# Editing a minibinder against a hemerythrin-like protein

The starting design was an 87-residue minibinder that lay with helices 1 and 4 against a hemerythrin-like domain-containing protein from Caldithrix abyssi.

Target: MAYTQKFRDQHDKLLEKAGEISKHLDEDALTKDAKVIRDMLSGLLGNLKIHLAVEDKALYPKLKNSGNPELAAVAIQYETEMGGIAEFVANYSKKWPSAYAISDDAKGFIEETKQLISALGKRIQKENDHLYKLADDFL

Starting design: QPSYEDRSNAVSDAYDRVIALYKAGTPRSRRRAERENRRFRRRLRRAARRAKNPAVRERALEIAAGKGRLTRDQVVELQDMAPYFGQ

The two are predicted to dock like this:
Amino acid sequence: MAYTQKFRDQHDKLLEKAGEISKHLDEDALTKDAKVIRDMLSGLLGNLKIHLAVEDKALYPKLKNSGNPELAAVAIQYETEMGGIAEFVANYSKKWPSAYAISDDAKGFIEETKQLISALGKRIQKENDHLYKLADDFL
Amino acid sequence: QPSYEDRSNAVSDAYDRVIALYKAGTPRSRRRAERENRRFRRRLRRAARRAKNPAVRERALEIAAGKGRLTRDQVVELQDMAPYFGQ
């Protein structure tokens, strides 16, 4: 089993949950009742926050201290370039904590949710296709 | 035990239920909102006492000791704590 397989499995679950949410981004429907999508968000946001925390506190330090200069440099680069997603997730969570909050501004919710899903997809792709491949080859 | 998602959803639902009662705007609906707040805070206190992490326990008990409707910040804090209430 490759070193990053557990993290790749977590990525698959995050993308699956994001995909289900994307199917329900309809302004009129969310204005009427956002409970289903808010319940889906509990799963996505919970898993995402834990995933990011484990990456930040365990994975990235291990890669930076791996003894492989290329792996360490890429890990530092990705940490620098993508370090804002956790702050975005925190602010997003404060703005959309309930179905009422979503229904109160469904258009704003859809826009920010598309931004979150896009940022998540980009991070996952870069990690899977580059950083994680380097880590699996060396570790 | 309830899942992380179940616990997070319970916080969100309690927050919305209380908002709906306050928006109804009658003395009766306000008293019901206050009862719902107290019921939620009692359940939170019970769950918080079982948390093994001292920081989670202390903060959750502090929120539970409050009055009135939860703020959005408090809702998010409780949702972030949900994974730790079973530990």
């Amino acid at each position: 089993m490759a070193y990053t397989q557990k993290f790749r499995d977590q990525h698959d679950k995050l993308l699956e949950k994001a995909g289900e949410i994307s199917k329900h981004l309809d302004e009129d429907a969310l204005t009427k009742d956002a409970k289903v999508i808010r319940d889906m968000l509990s799963g996505l946001l919970g898993n995402l926050k834990i995933h990011l925390a484990v990456e930040d506190k365990a994975l990235y330090p291990k890669l930076k201290n791996s003894g492989n200069p290329e792996l360490a440099a890429v890990a530092i680069q990705y940490e620098t370039e993508m370090g804002g997603i956790a702050e975005f997730v925190a602010n997003y969570s404060k703005k959309w904590p309930s179905a009422y909050a979503i229904s109160d501004d469904a258009k704003g919710f859809i826009e920010e949710t598309k931004q979150l899903i896009s940022a998540l997809g980009k991070r996952i792709q870069k990690e899977n296709d580059h950083l994680y491949k380097l880590a699996d080859d060396f570790l | 035990q309830p899942s992380y998602e179940d616990r997070s959803n319970a916080v969100s639902d309690a927050y919305d239920r209380v908002i709906a009662l306050y928006k109804a705007g009658t003395p009766r609906s306000r008293r019901r909102a206050e009862r719902e707040n107290r019921r939620f805070r009692r359940r939170l206190r019970r769950a918080a006492r079982r948390a093994k992490n001292p920081a989670v326990r202390e903060r959750a008990l502090e929120i539970a000791a409050g009055k009135g409707r939860l703020t959005r910040d408090q809702v998010v804090e409780l949702q972030d704590m949900a994974p730790y209430f079973g530990q």

Helix 1 ran from target Gly46 and Ser42 toward Ser98 and Tyr100, while helix 4 met target Lys49, Lys94 and the loop residue Pro97. All structures and binding effects here were computed, not measured.

Each mutant was made from and compared with the template, the best design up to that point. Residues belong to the binder unless marked as the target's.

## Val76 to Glu

Val76 rested against target Ser93 and Lys94. With Glu there, the mutant was far inferior by the score and could not be placed reliably on the target. A charge probably suited this packing site poorly, despite the nearby lysine.

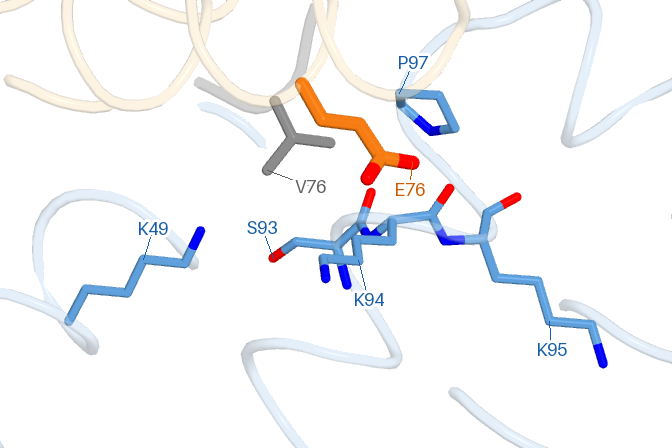
Val76 to Glu, overlaid on the template's pose near target Ser93 and Lys94, with the old side chain gray, the new one orange and target residues blue. Each close-up shows one of several predicted models, with close polar atoms joined by dashes; a bond that most other predictions lack is treated as absent in the text.

## Arg72 to Lys

Arg72 hydrogen-bonded to the backbone of target Lys95 and leaned on target Pro97. Lys scored about level with it, so Arg stayed. The proline contact survived without the hydrogen bond, suggesting that the bond mattered little.

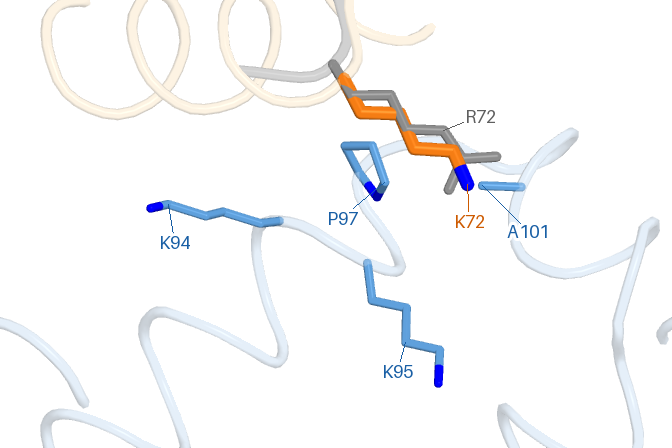
Arg72 to Lys beside target Lys95 and Pro97.

## Ser8 to Ala

Ser8, in helix 1, formed a hydrogen bond with target Ser42. The Ala mutant was far superior by the score and became the template. Ala only grazed that serine, so contacts do not explain the gain; its stronger preference for helices may have helped.

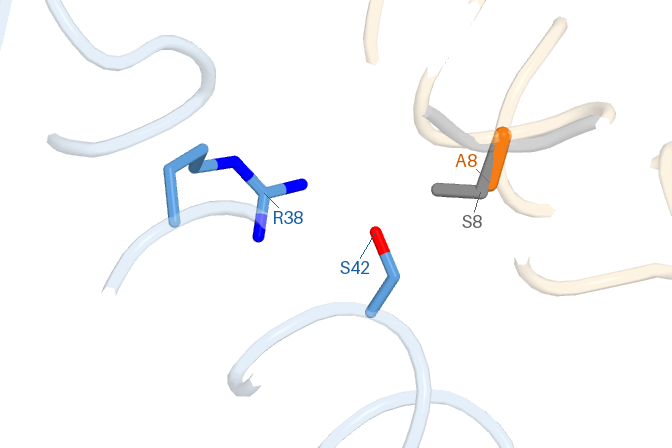
Ser8 to Ala beside target Arg38 and Ser42.

## Gln79 to Glu

Gln79 hydrogen-bonded to target Arg38 and the backbone of target Pro97. By the score, Glu was far inferior, and no dependable pose emerged. Unlike an amide, a carboxylate cannot donate a hydrogen bond to a backbone carbonyl, which may have outweighed any attraction to the arginine.

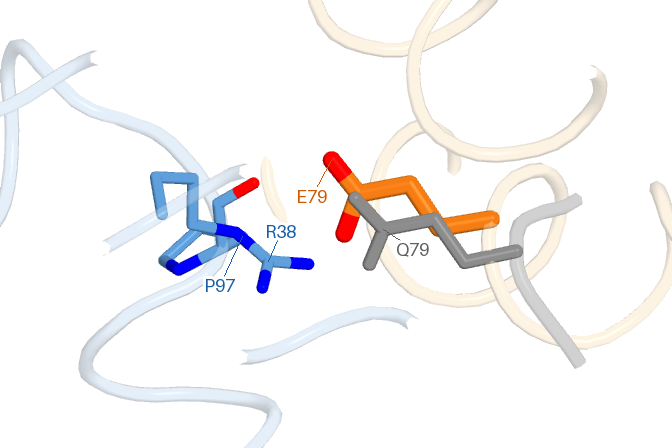
Gln79 to Glu, overlaid on the template's pose near target Arg38 and Pro97.

## Tyr4 to Met, Tyr15 to Leu and Gln79 to Leu

Tyr4 lay on target Gly46 and hydrogen-bonded to target Asn47, Tyr15 touched target Ser98, and Gln79 linked target Arg38 and Pro97. Their joint replacement was far inferior by the score, leaving the placement uncertain. Losing the rings or the amide could each have contributed.

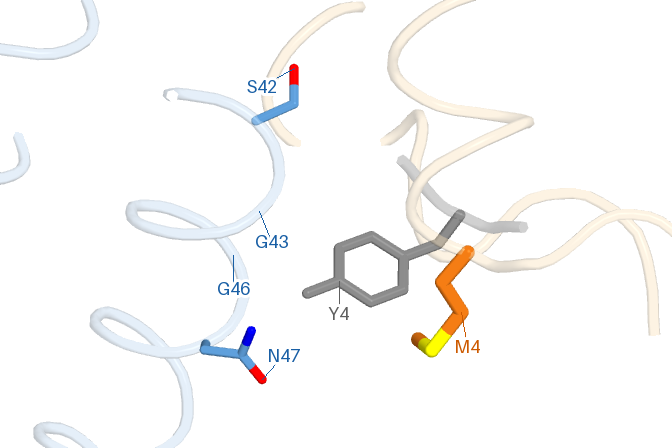
Tyr4 to Met, overlaid on the template's pose near target Gly46 and Asn47.

## Asp73 to Gln

Asp73 only brushed target Lys94. The score was essentially unchanged with Gln, and the template was kept. Gln made the same faint contact, so the charge here seemed unimportant.

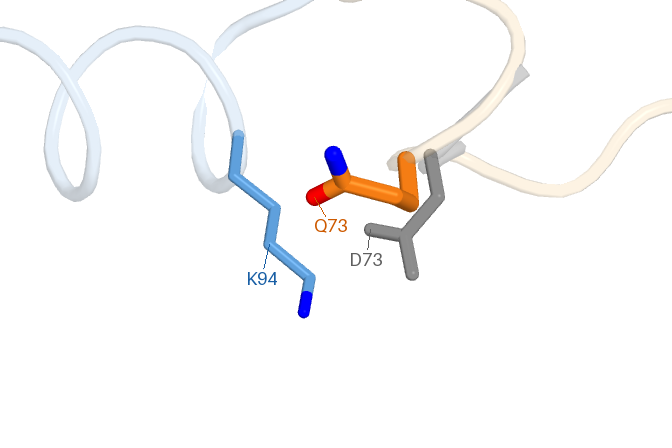
Asp73 to Gln beside target Lys94.

## Gln79 to Tyr

The template's Gln79 still bridged target Arg38 and the target Pro97 backbone. Tyr proved far inferior by the score and gave no trustworthy pose. Taken with the Glu mutant, this suggested that both the amide's size and its bonding pattern mattered.

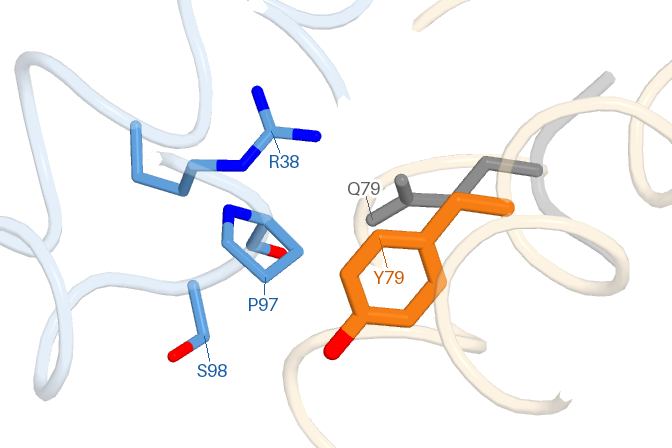
Gln79 to Tyr, overlaid on the template's pose near target Arg38 and Pro97.

## Asn9 to Gln

Asn9 sat against target Asp39 and hydrogen-bonded to target Ser42. Lengthening it to Gln made the design far inferior by the score, with no clear placement. The extra methylene probably pushed the amide beyond its partners.

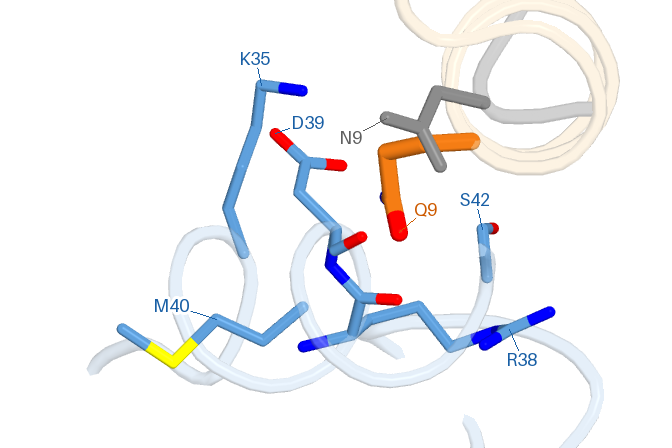
Asn9 to Gln, overlaid on the template's pose near target Asp39 and Ser42.

## Val76 to Met

Val76 was still nestled against target Ser93 and Lys94. Met came out inferior by the score. It kept those contacts, and Ser12 gained a hydrogen bond to the target Pro97 backbone, so the cause was unclear. Compact Val may simply have fitted better than longer Met or Glu.

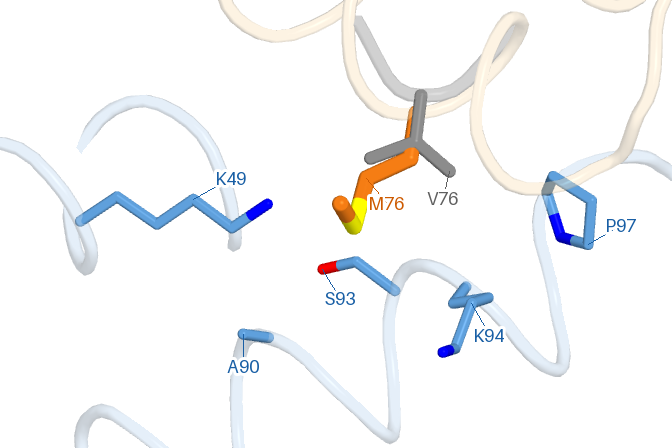
Val76 to Met beside target Ser93 and Lys94.

## Pro83 to Ile

Pro83, in helix 4, had no lasting contact with the target. Ile was superior by the score and was carried forward. It packed against target Gly46, Lys49 and Ile50, while Tyr84 reached target Lys49 and Asn9 gained a hydrogen bond to target Asp39. Ile likely covered unused nonpolar surface, and removing proline may have steadied the helix.

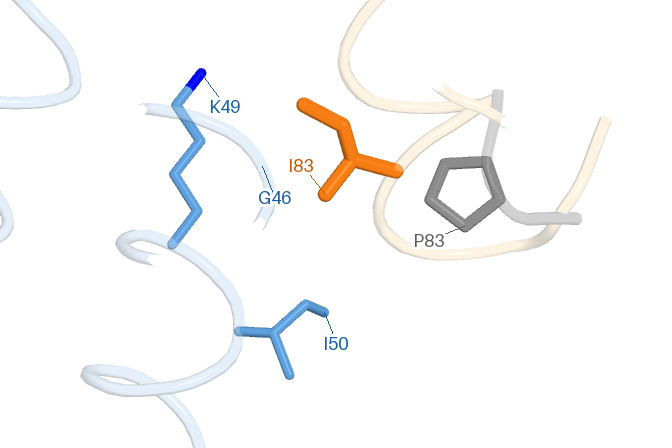
Pro83 to Ile beside target Gly46, Lys49 and Ile50.

## Arg72 to Met, Asp80 to Arg and Tyr84 to Met

Arg72 touched target Lys95, Pro97 and Ala101, Asp80 formed a salt bridge with target Lys49, and Tyr84 lay against target Lys49 and Ile50. The combined mutant was far inferior by the score. Met72 retained only the proline contact, and Arg80 and Met84 made no steady ones. Reversing the charge opposite the lysine was a plausible cause, though not isolated.

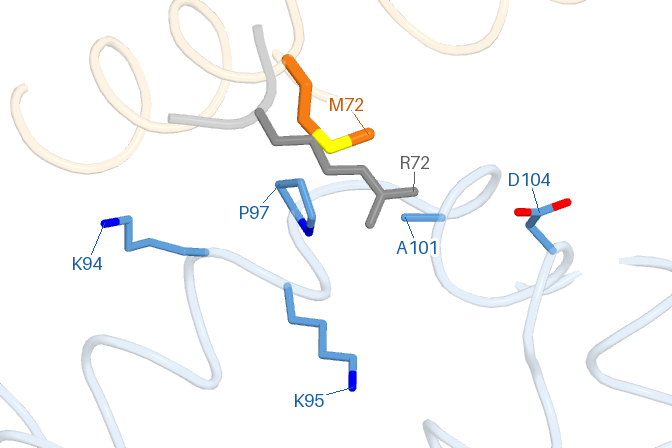
Arg72 to Met beside target Lys95, Pro97 and Ala101.

## Ile19 to Lys

Ile19 rested on target Tyr100. By the score, the Lys mutant was inferior. Lys19 left the ring and just reached target Asp104, while Lys23 also lost its packing on the tyrosine. The faint contact with an acid apparently did not compensate.

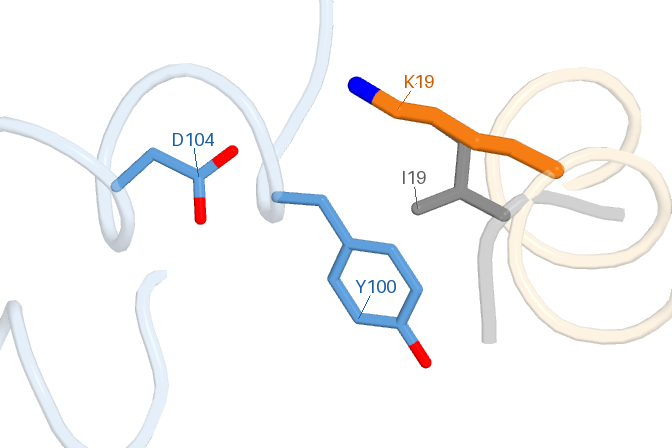
Ile19 to Lys beside target Tyr100 and Asp104.

## Tyr4 to Ser, Ala8 to His and Ser12 to Gln

Tyr4 covered target Gly46 and hydrogen-bonded to target Gly43 and Asn47, Ala8 skimmed target Ser42, and Ser12 met target Ser98. This set was far inferior by the score, and its pose was unresolved. Removing the ring while enlarging two small residues may have spoiled the fit of helix 1.

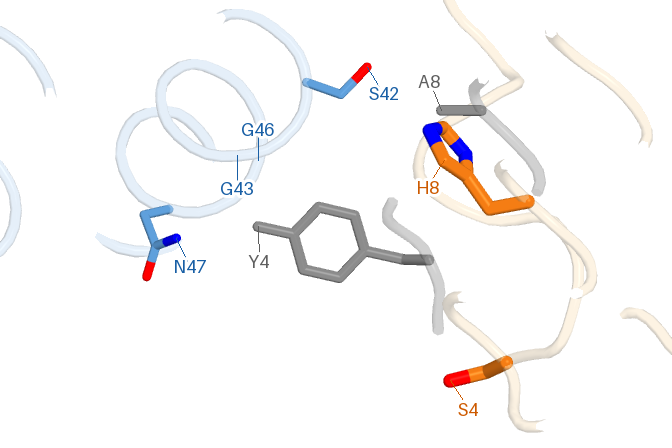
Tyr4 to Ser and Ala8 to His, overlaid on the template's pose near target Ser42 and Gly46.

## Glu5 to Arg, Asp16 to Phe and Ile19 to Leu

Glu5 touched target Gly43, and Ile19 touched target Tyr100. Asp16 hydrogen-bonded to target Ser98 and the backbone of target Ala99 and Tyr100. Together the edits were far inferior by the score and yielded no reliable pose. Phe cannot make Asp's hydrogen bonds, a likely but unproven cause.

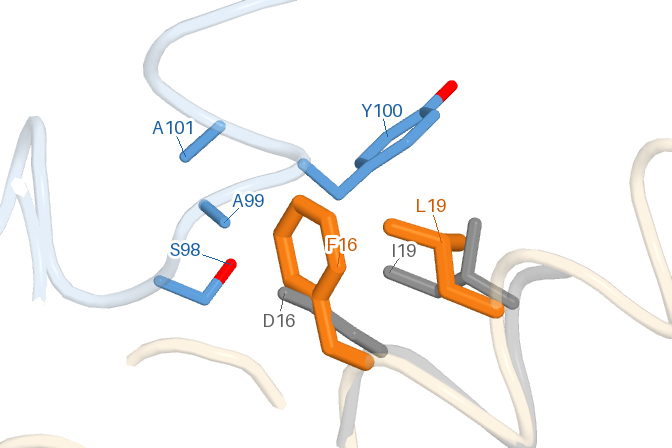
Asp16 to Phe and Ile19 to Leu, overlaid on the template's pose near target Ser98 and Tyr100.

## Asp13 to Ser, Asp16 to Glu and Lys23 to Glu

Asp13 paired with target Lys35, although close to the like-charged target Asp39. Asp16 bonded to target Ser98 through Tyr100, and Lys23 leaned on that tyrosine. The result was far inferior by the score. The binder took a different pose, with none of the new residues in steady contact. These polar contacts probably helped position helix 1.

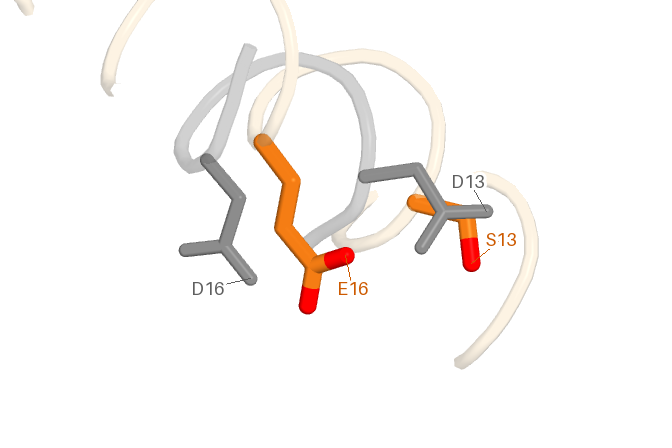
Asp16 to Glu and Asp13 to Ser, with the template overlaid on the mutant's pose and no target residue near enough to draw.

## Tyr15 to Thr

Tyr15 lay against target Ser98. Thr was far inferior by the score. It made no steady contact, and farther away Tyr4 lost its bonds to the target backbone and Tyr84 slipped off target Lys49. The large ring may have braced the whole arrangement.

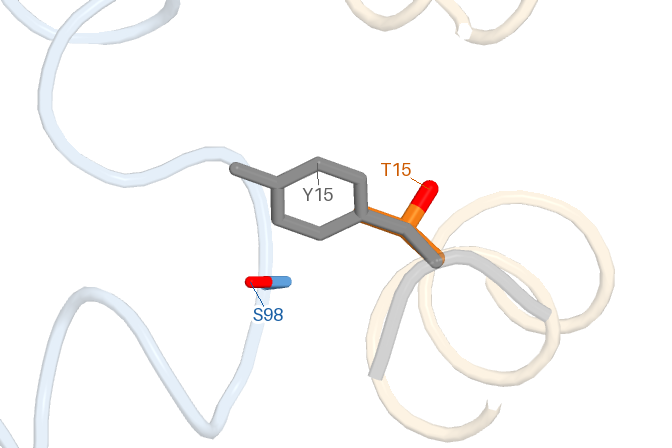
Tyr15 to Thr beside target Ser98.

## Gln74 to Thr, Val75 to Ala and Tyr84 to Phe

Gln74 had no steady target partner, Val75 touched target Pro97, and Tyr84 touched target Lys49 and Ile50. By the score, this mutant was far inferior. Thr74 stayed out of contact, Ala75 lost the proline, and Phe84 preserved the old packing. Shortening Val75 was thus a suspect, though never tested alone.

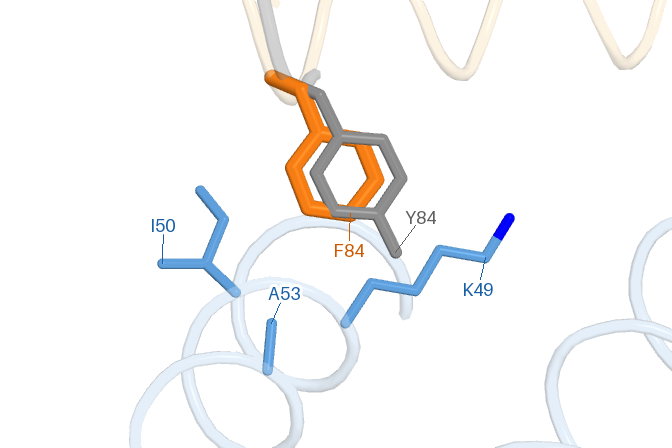
Tyr84 to Phe beside target Lys49 and Ile50.

## Tyr4 to Phe, Ala8 to Gln and Ile19 to Gln

Tyr4 sat over target Gly46, bonding to target Gly43 and Asn47. Ala8 lightly touched target Ser42, and Ile19 lay on target Tyr100. The mutant was superior by the score and became the template.

Phe4 gave up the hydrogen bonds but packed on target Gly46 and Ile50. Gln8, helix-friendly like Ala, lay against target Ser42 and hydrogen-bonded to its backbone. Gln19 scarcely reached the tyrosine. The new contacts may have outweighed the losses, but no single edit could be credited.

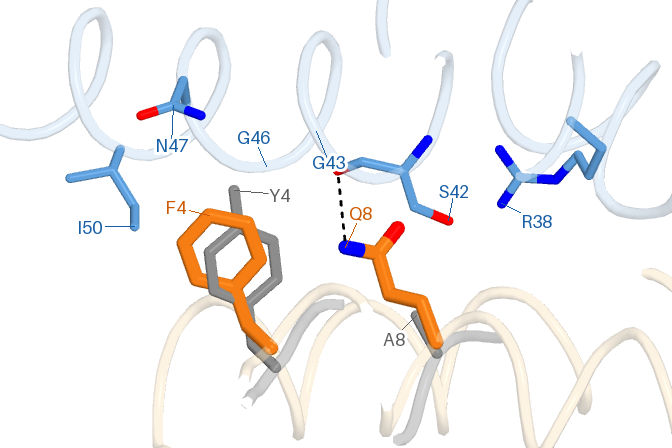
Tyr4 to Phe and Ala8 to Gln beside target Ser42, Gly46 and Ile50.

## The resulting design

The overall best carried Tyr4 to Phe, Ser8 to Gln (by way of Ala), Ile19 to Gln and Pro83 to Ile. It was far superior to the start by the score, with a confidently predicted interface.

Final design: QPSFEDRQNAVSDAYDRVQALYKAGTPRSRRRAERENRRFRRRLRRAARRAKNPAVRERALEIAAGKGRLTRDQVVELQDMAIYFGQ

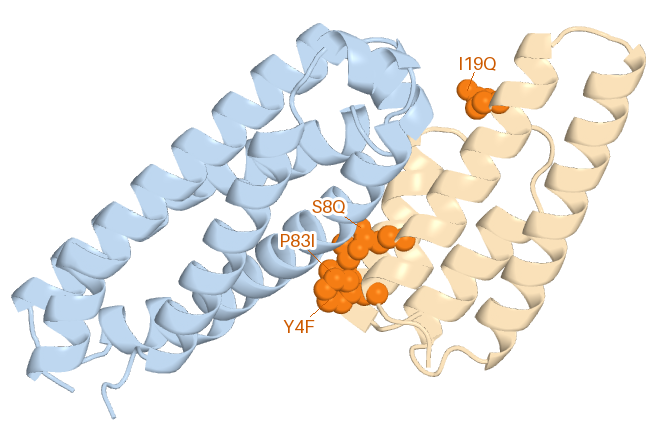
The final complex, with the target pale blue, the binder pale orange and side chains that differ from the start as orange spheres.

## What this target wants from a binder

The predictions favor nonpolar cover over target Gly46 and Ile50, supplied by Ile83 and an aromatic ring at position 4. Near target Ser42, they favor Ala or Gln at position 8 and the short amide of Asn9. Around target Pro97 and Ser98, they favor the amide of Gln79, the large ring of Tyr15 and a compact Val76.

With less certainty, since these changed only in groups, they favor keeping Val75, Asp16 for its hydrogen bonds, and Asp13 and Asp80 opposite target Lys35 and Lys49. Position 72 accepted Lys, and position 73 accepted Gln.

They disfavor lengthening Asn9 or Val76, shrinking Tyr15, replacing Gln79 and putting Lys at position 19. A nearby opposite charge was not enough to justify an edit that gave up existing packing or hydrogen bonds.